# A nanobody against a bacterial regulatory protein

The target, a bacterial regulatory protein: MKRIPVDTTKLRILAAGQPAPATNPDGSPRLNRAGQALTNVPVLVLAEGGRPESVNVRVPSPVPPLGDLAPLRFTGLVAWHWTLDNGRSGVSLTAEAVHVDGAPKAASAGSR

The starting nanobody: EVQLVESGGGLVQAGGSLRLSCVASGINLGDHVMAWYRQPPGNERDWVATIGDDVIKYADSVKGRFTVSRDNAKNTLYLQMNSLEPEDTATYYCWDSDIEIWGQGTLVTVSS

Structure prediction before any mutation:
């Protein structure tokens, strides 16, 4: 199975809880393949014509504070759908970073 | 469909060696963070080793004796266990950190 980039141009993604460290069964920090600790970001995903979906997006720590229902923008958002032999299935979502959409940006300065 | 199947467990004398295998199906094992855990009789599951792209980590109790590796062409995770001690007696489990699933386990018994 392959990880597929998510096109977010037709989606609204809202913070749906406080980010929290992702953990392994022994309570240790969950890592990505590069060895970075991960944070679970709970979100609501709103697509036109669809019902809201509640999911977690895992991103490398640290994650900035997020306000309740703050609109979010993810860098490099990727989805992966998986199915177990026993019929259980799920979708894993990961991203390289998360930002509050519309957060203040540095004032424009001439490049150079 | 995703499945993890461990093998290679058995009875071994203290000081001996075993190699455990975990064969994956329904995933490309090389794209995931994989781990070994063990459950001694009557105890909780303890973390043993983790492998990703740029990360290999071991529990202090097994450092220098155990080596985790993978063969992506065979879609197989390995645990080479050397200098076995009676305290290494446990059921050993393969764990996929990305989708949070366990194998069924393979029993290792180390006699003194």
């Amino acid at each position: 199975m392959k990880r597929i980039p998510v096109d977010t141009t037709k989606l609204r993604i809202l913070a749906a809880g406080q980010p929290a460290p992702a953990t392994n069964p022994d309570g240790s920090p969950r890592l990505n393949r590069a060895g970075q600790a991960l944070t679970n970001v709970p979100v609501l995903v709103l697509a036109e014509g669809g019902r809201p979906e509640s999911v977690n997006v895992r991103v490398p720590s640290p994650v900035p504070p997020l306000g309740d229902l703050a609109p979010l923008r993810f860098t490099g958002l990727v989805a992966w759908h998986w199915t177990l032999d026993n019929g259980r299935s799920g979708v894993s979502l990961t991203a390289e970073a998360v930002h509050v959409d519309g957060a203040p940006k540095a004032a424009s300065a001439g490049s150079r | 469909e995703v499945q993890l199947v461990e093998s290679g467990g058995g009875l071994v004398q203290a000081g001996g060696s075993l190699r455990l295998s975990c064969v994956a199906s329904g995933i490309n094992l090389g794209d995931h963070v994989m781990a070994w855990y063990r459950q001694p009789p009557g105890n909780e599951r303890d973390w043993v080793a983790t492998i990703g792209d740029d990360v290999i980590k071991y529990a202090d109790s097994v450092k220098g004796r155990f080596t985790v590796s993978r063969d992506n062409a065979k879609n197989t995770l390995y645990l080479q266990m050397n200098s076995l001690e009676p305290e290494d007696t446990a059921t050993y489990y393969c764990w996929d950190s990305d989708i949070e699933i366990w194998g069924q386990g393979t029993l290792v018994t180390v006699s003194s």

The target's site combined a hydrophobic patch on its strands (Trp80, Trp82, Leu84), a loop bearing Pro25, and the positive charges of Arg3, Arg30, Arg33 and Arg58. Below, swapped residues belong to the binder and their contact partners to the target. Numbering is sequential along each chain, without an antibody scheme. All structures and binding outcomes were predicted by a model, not measured.

## Asp54Tyr and Asp98Val

The first variant had tyrosine in place of Asp54, which touched Arg33 and Ala34 from CDR2, and valine in place of Asp98, which paired with Arg3 from CDR3. For predicted binding, this was very harmful. No reliable complex emerged, perhaps because two negative charges had vanished beside arginines.

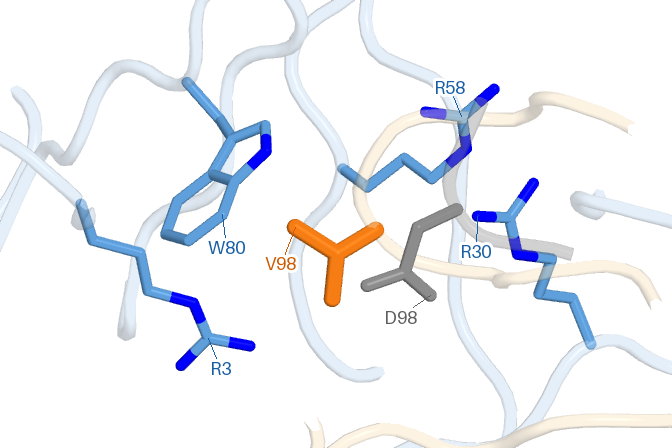
Asp98Val, with the old side chain gray, the new one orange, and target Arg3, Arg30, Arg58 and Trp80 blue. Throughout, dashed lines are the polar contacts of just the one model drawn; the discussion ignores those that don't recur across predictions.

## Ile99Thr

CDR3's Ile99 rested against Trp80 and Trp82. With threonine in its place, the modelled grip was about the same. The smaller side chain kept only Trp80, while binder Trp95 gained contacts that may have compensated. The starting design stayed.

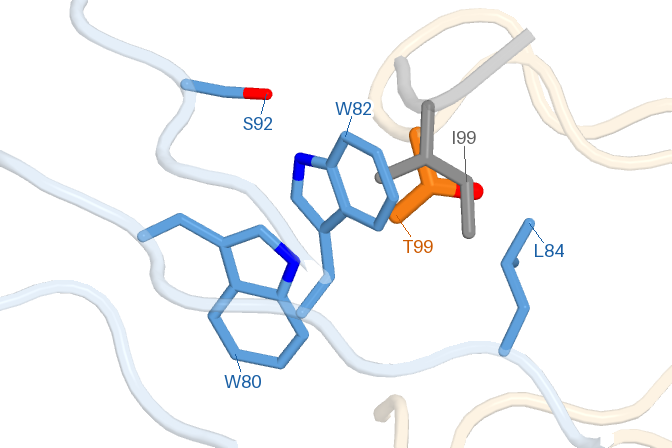
Ile99Thr beside target Trp80, Trp82 and Leu84.

## Asp98Glu and Ile101Tyr

Next came glutamate in place of Asp98, Arg3's partner, and tyrosine in place of Ile101, which touched Leu84 from CDR3. The prediction was enhanced binding, making this the running best. Glu98 kept the salt bridge and added a backbone hydrogen bond with Arg30; Tyr101 kept Leu84 and hydrogen-bonded to Asp85. Either addition could have helped.

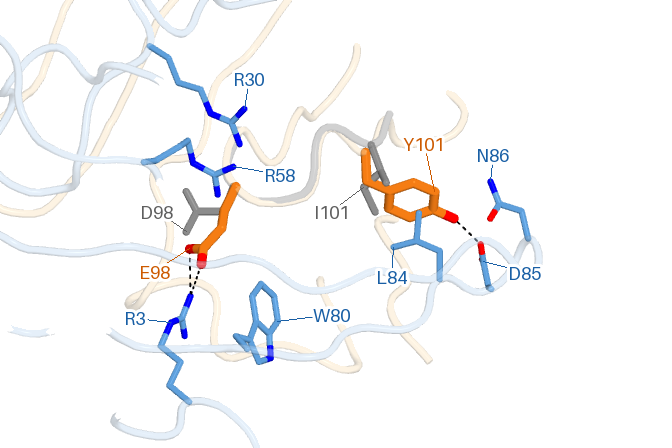
Asp98Glu and Ile101Tyr with target Arg3, Arg30, Leu84 and Asp85.

## His32Tyr

CDR1's His32 hydrogen-bonded to Arg3 and lay against Trp80. Weaker binding was computed for tyrosine in its place. The larger ring still met Trp80 but lost the bond to Arg3, a plausible cause.

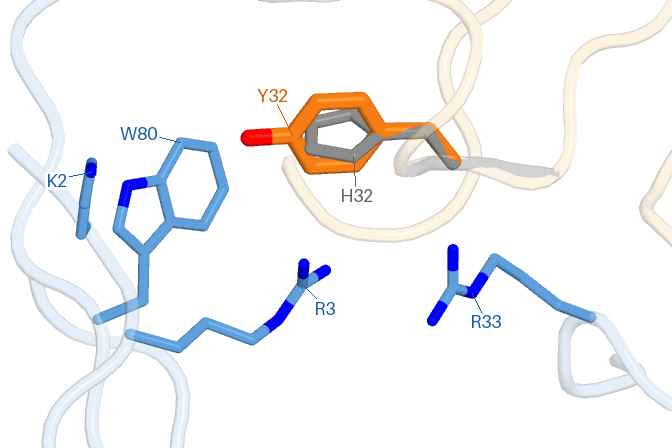
His32Tyr near target Arg3 and Trp80.

## Lys57Leu and Tyr101Ile

Leucine went in place of Lys57, which touched Leu31 from CDR2, and isoleucine in place of Tyr101, which met Leu84 and Asp85. The pair badly harmed predicted binding. The nanobody shifted, Leu57 only grazed Leu31, and Ile101 lacked a hydroxyl for Asp85. Either loss may have unsettled the fit.

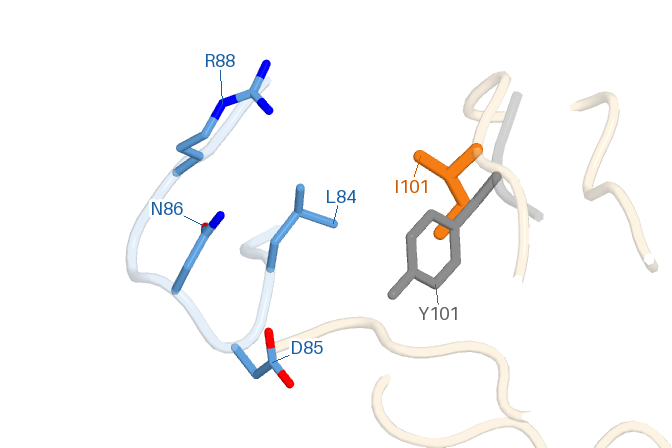
Tyr101Ile beside target Leu84, Asp85 and Asn86.

## Gly52Tyr

CDR2's Gly52 just brushed Arg33. With tyrosine in its place, the predicted grip was far worse. The nanobody found no dependable position, possibly because a ring could not fit so near the target's loop.

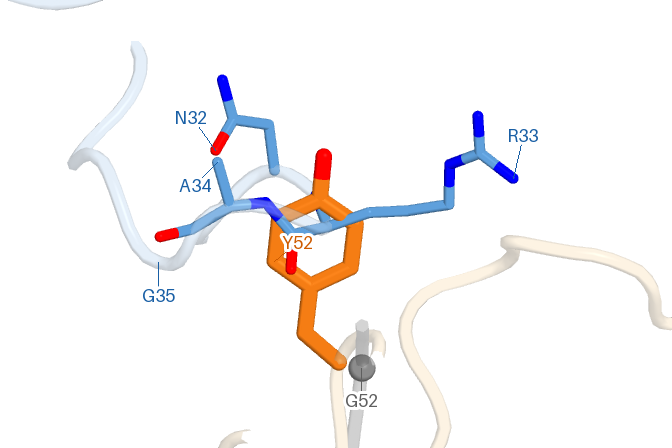
Gly52Tyr laid onto the earlier pose, near target Asn32, Arg33 and Ala34.

## Asp31Leu and Glu98His

This variant had leucine in place of Asp31, Arg33's partner in CDR1, and histidine in place of Glu98, Arg3's partner. The prediction was sharply reduced binding. No convincing complex formed; removing both acids was a likely but unproven cause.

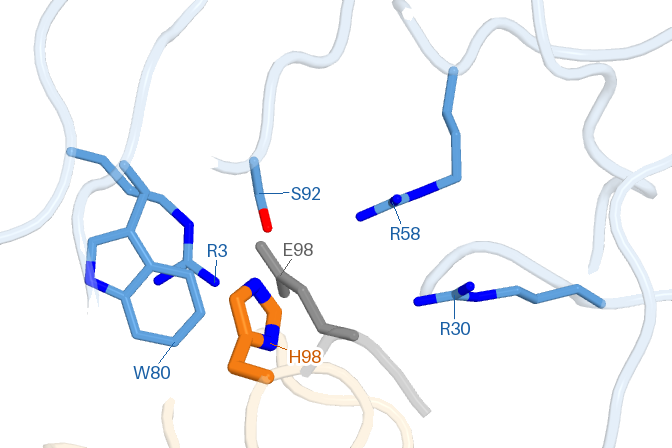
Glu98His laid onto the earlier pose, near target Arg3, Arg30 and Arg58.

## Asp54Leu and Ser97Asp

Leucine went in place of Asp54, beside Arg33 and Ala34, and aspartate in place of CDR3's Ser97, which shared a backbone hydrogen bond with Arg30. Much weaker binding was computed. Yet Leu54 kept its neighbours and Asp97 gained a salt bridge to Arg30. Although binder Glu98 lost its bond to that arginine, the contacts did not explain so large a drop.

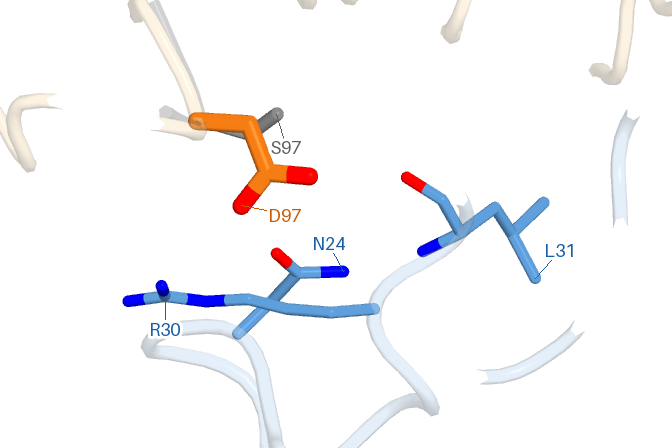
Ser97Asp beside target Asn24, Arg30 and Leu31.

## Val33Gln and Ser97Trp

Glutamine in place of Val33, which touched Asn32 and Arg33 from CDR1, accompanied tryptophan in place of Ser97, beside Arg30. For modelled binding, this was severely harmful. No trustworthy arrangement emerged, suggesting that one or both larger side chains crowded the target's loop.

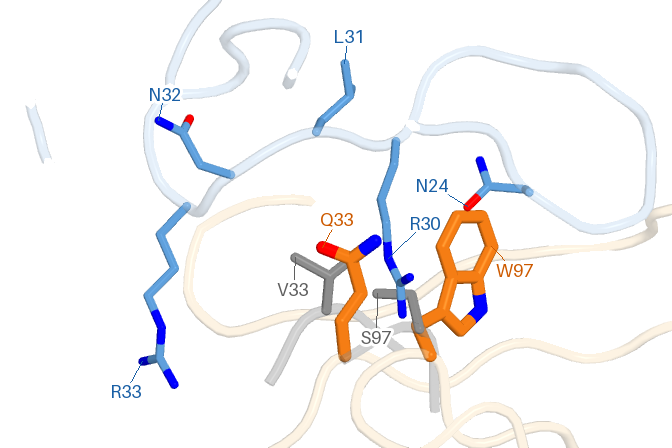
Ser97Trp and Val33Gln with target Arg30, Asn32 and Arg33.

## Trp95Val and Glu100Tyr

In CDR3, Trp95 lay on Pro25 and Glu100 paired with Arg30. With valine in place of Trp95 and tyrosine in place of Glu100, the expected grip was far worse. Val95 made no lasting contact, and Tyr100 met Asn24 and Pro25 instead. Losing the ring on proline, the salt bridge, or both probably mattered.

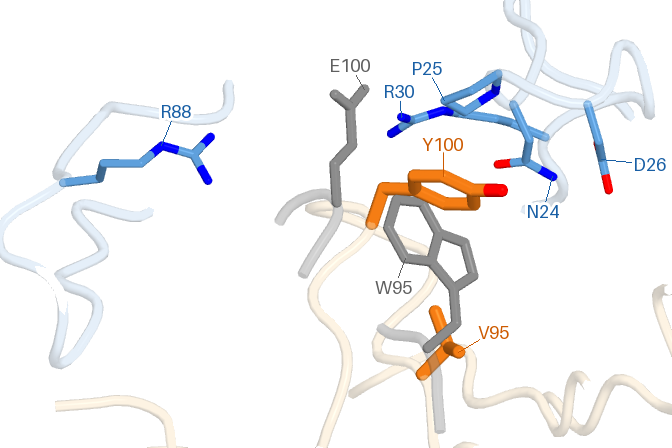
Glu100Tyr and Trp95Val with target Asn24, Pro25 and Arg30.

## Asp31Tyr

Next came tyrosine in place of Asp31, which formed a salt bridge with Arg33. The prediction was little change, and the swap was not kept. Tyr31 leaned on Met1 and Arg33, perhaps replacing charge attraction with surface contact.

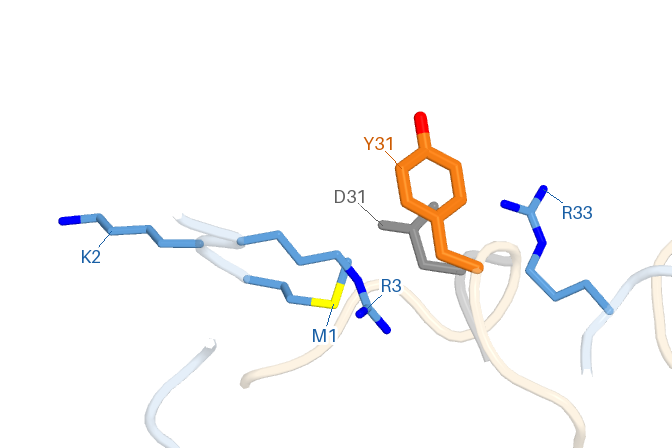
Asp31Tyr near target Met1 and Arg33.

## His32Glu and Ile99Arg

Glutamate went in place of His32, which met Arg3 and Trp80, and arginine in place of Ile99, on Trp80 and Trp82. Computed binding was essentially unaltered, so the running best stood. Glu32 took over Arg3 from binder Glu98, while Arg99 kept both tryptophans and reached Leu84. Gains and losses apparently cancelled.

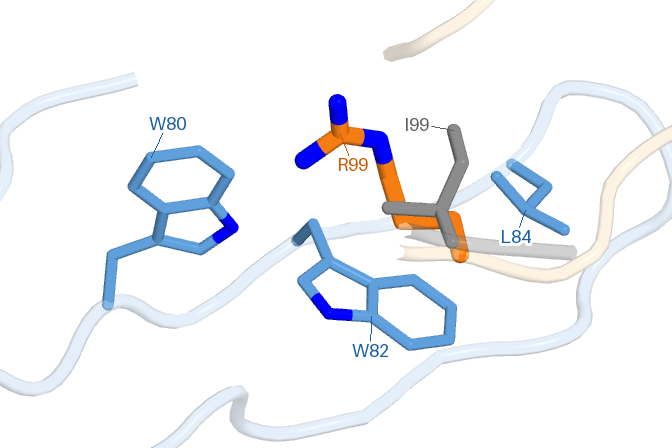
Ile99Arg beside target Trp80, Trp82 and Leu84.

## Ile99Thr alongside Glu98 and Tyr101

Threonine was again tried in place of Ile99, the neighbour of Trp80 and Trp82. For predicted binding it was beneficial, and the variant became the running best. Thr99 touched both tryptophans and Leu84, while binder Glu100 gained a salt bridge to Arg58. The smaller residue may have let CDR3 settle closer, an advantage seen only after the swaps at 98 and 101.

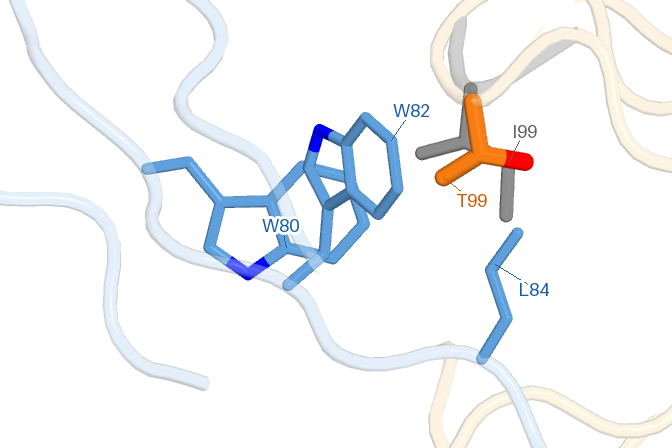
Ile99Thr with target Trp80, Trp82 and Leu84.

## Asp31Asn

Binder Asp31 still paired with Arg33. With asparagine in its place, the modelled grip was far worse, and no reliable complex emerged. Lost charge alone was an incomplete explanation, since tyrosine had been tolerated earlier; asparagine perhaps lacked the ring's compensating surface.

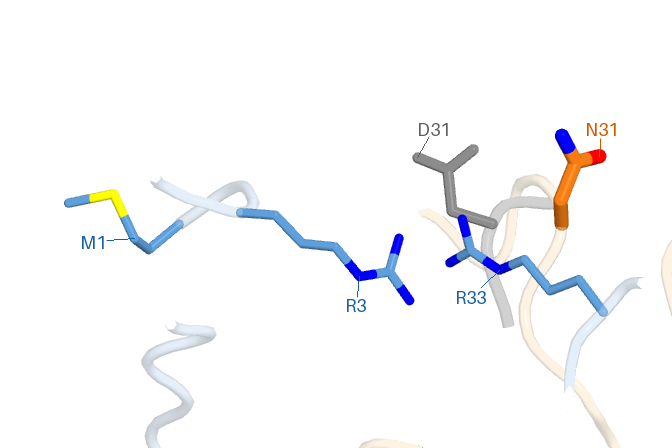
Asp31Asn near target Met1, Arg3 and Arg33.

## Gly52Ser and Glu98Arg

Serine went in place of Gly52, at the edge of Arg33, and arginine in place of Glu98, which met Arg3, Trp80 and Ser92. The prediction was greatly reduced binding, with no settled placement. Repulsion from Arg3 or crowding at binder position 52 could have been responsible.

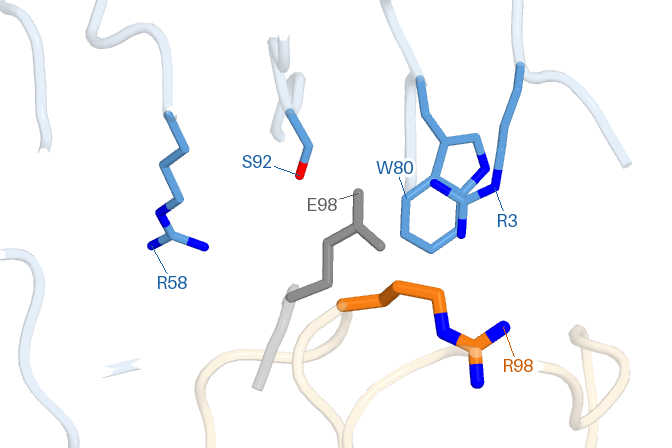
Glu98Arg laid onto the earlier pose, near target Arg3, Arg58 and Trp80.

## Trp95Leu and Tyr101Leu

Leucines went in place of Trp95, which touched Asn24, Pro25 and Arg30, and Tyr101, which spanned Leu84 to Asn86. Much weaker binding was computed. Leu95 retained only Pro25 and Leu101 only Leu84, suggesting that hydrophobicity alone could not replace the rings' reach.

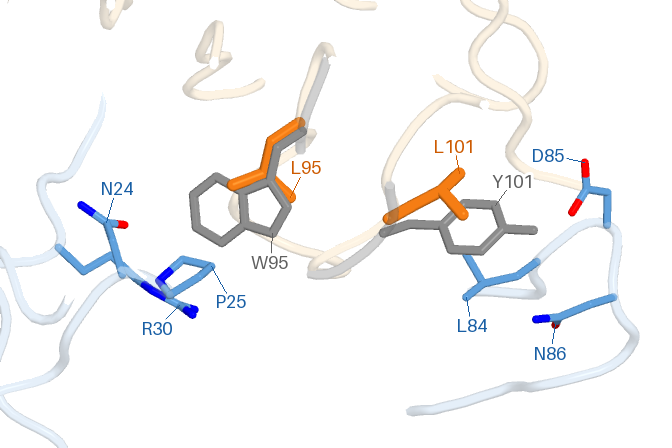
Tyr101Leu and Trp95Leu with target Pro25, Arg30, Leu84 and Asp85.

## Ile27Leu and Asp54Glu

Leucine in place of CDR1's Ile27, on Trp80, accompanied glutamate in place of Asp54, beside Arg33 and Ala34. The pair benefited predicted binding and was carried forward. Leu27 kept Trp80, Glu54 kept the backbone bond to Arg33 but left Ala34, and binder Glu98 gained a hydrogen bond to Ser92. These modest changes did not reveal which swap helped.

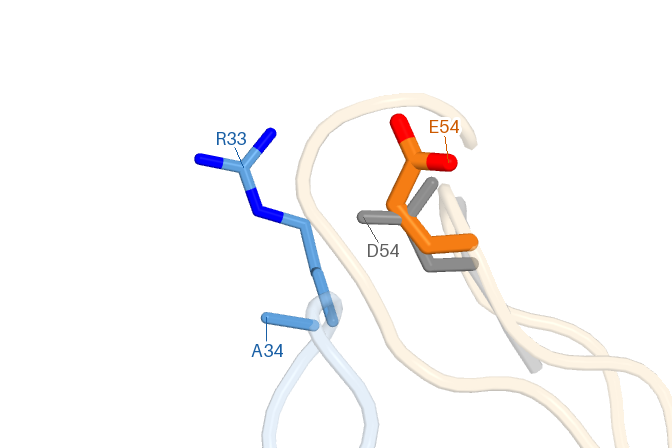
Asp54Glu beside target Arg33 and Ala34.

## Asn28Asp

CDR1's Asn28 had no persistent partner. With aspartate in its place, the predicted grip was about the same, and the running best stood. Asp28 likewise found no partner, which probably explained the indifference.

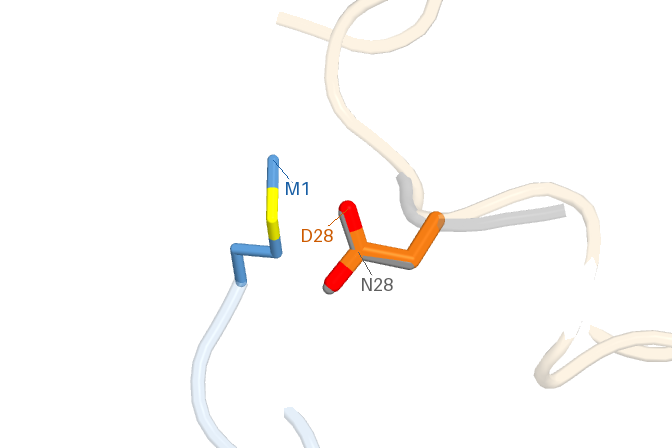
Asn28Asp with target Met1.

## Asp53Ile and Trp95Tyr

Isoleucine went in place of CDR2's Asp53, which paired with Arg33, and tyrosine in place of Trp95, on Asn24, Pro25 and Arg30. The prediction was strongly reduced binding. Ile53 kept the backbone bond but lost the salt bridge, and Tyr95 reached only Pro25. Either loss could have been costly.

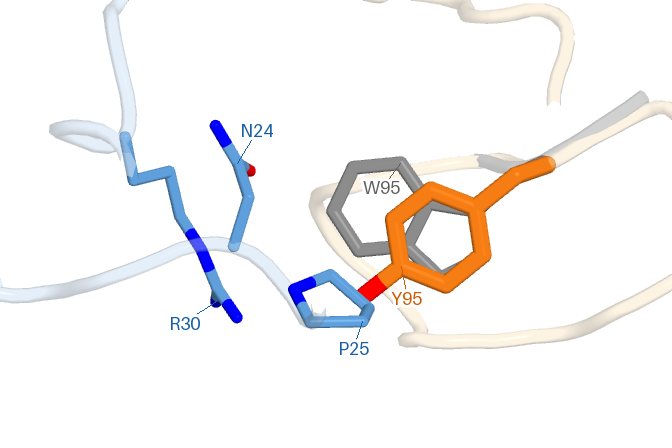
Trp95Tyr beside target Asn24, Pro25 and Arg30.

## What the predictions favored

The best design carried Leu27, Glu54, Glu98, Thr99 and Tyr101. Its interface was confidently modelled, and its predicted binding far exceeded that of the start.

Its sequence: EVQLVESGGGLVQAGGSLRLSCVASGLNLGDHVMAWYRQPPGNERDWVATIGDEVIKYADSVKGRFTVSRDNAKNTLYLQMNSLEPEDTATYYCWDSETEYWGQGTLVTVSS

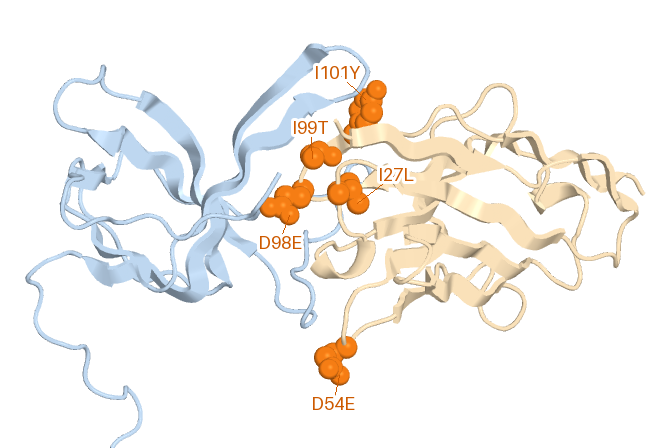
The final complex, with the target pale blue, the binder pale orange and the changed side chains as orange spheres.

The predictions favored binder acids facing target arginines: Asp31 and Asp53 at Arg33, Glu98 at Arg3, and Glu100 at Arg30 and Arg58. They also favored broad rings, with Trp95 on Pro25 and Tyr101 across Leu84 and Asp85. Binder Leu27, His32 and Thr99 covered Trp80, while the backbones of Val2, Asp53 and Glu54 bonded to the target's backbone.

The clearest binder swaps to avoid were tyrosine at 32 or 52 and asparagine at 31. Paired swaps also argued, less directly, against shrinking 95 or 101, enlarging 97, or removing the acids at 53, 54, 98 or 100. Extra negative charge was not enough by itself: no variant adding an acid at 28, 32 or 97 improved predicted binding.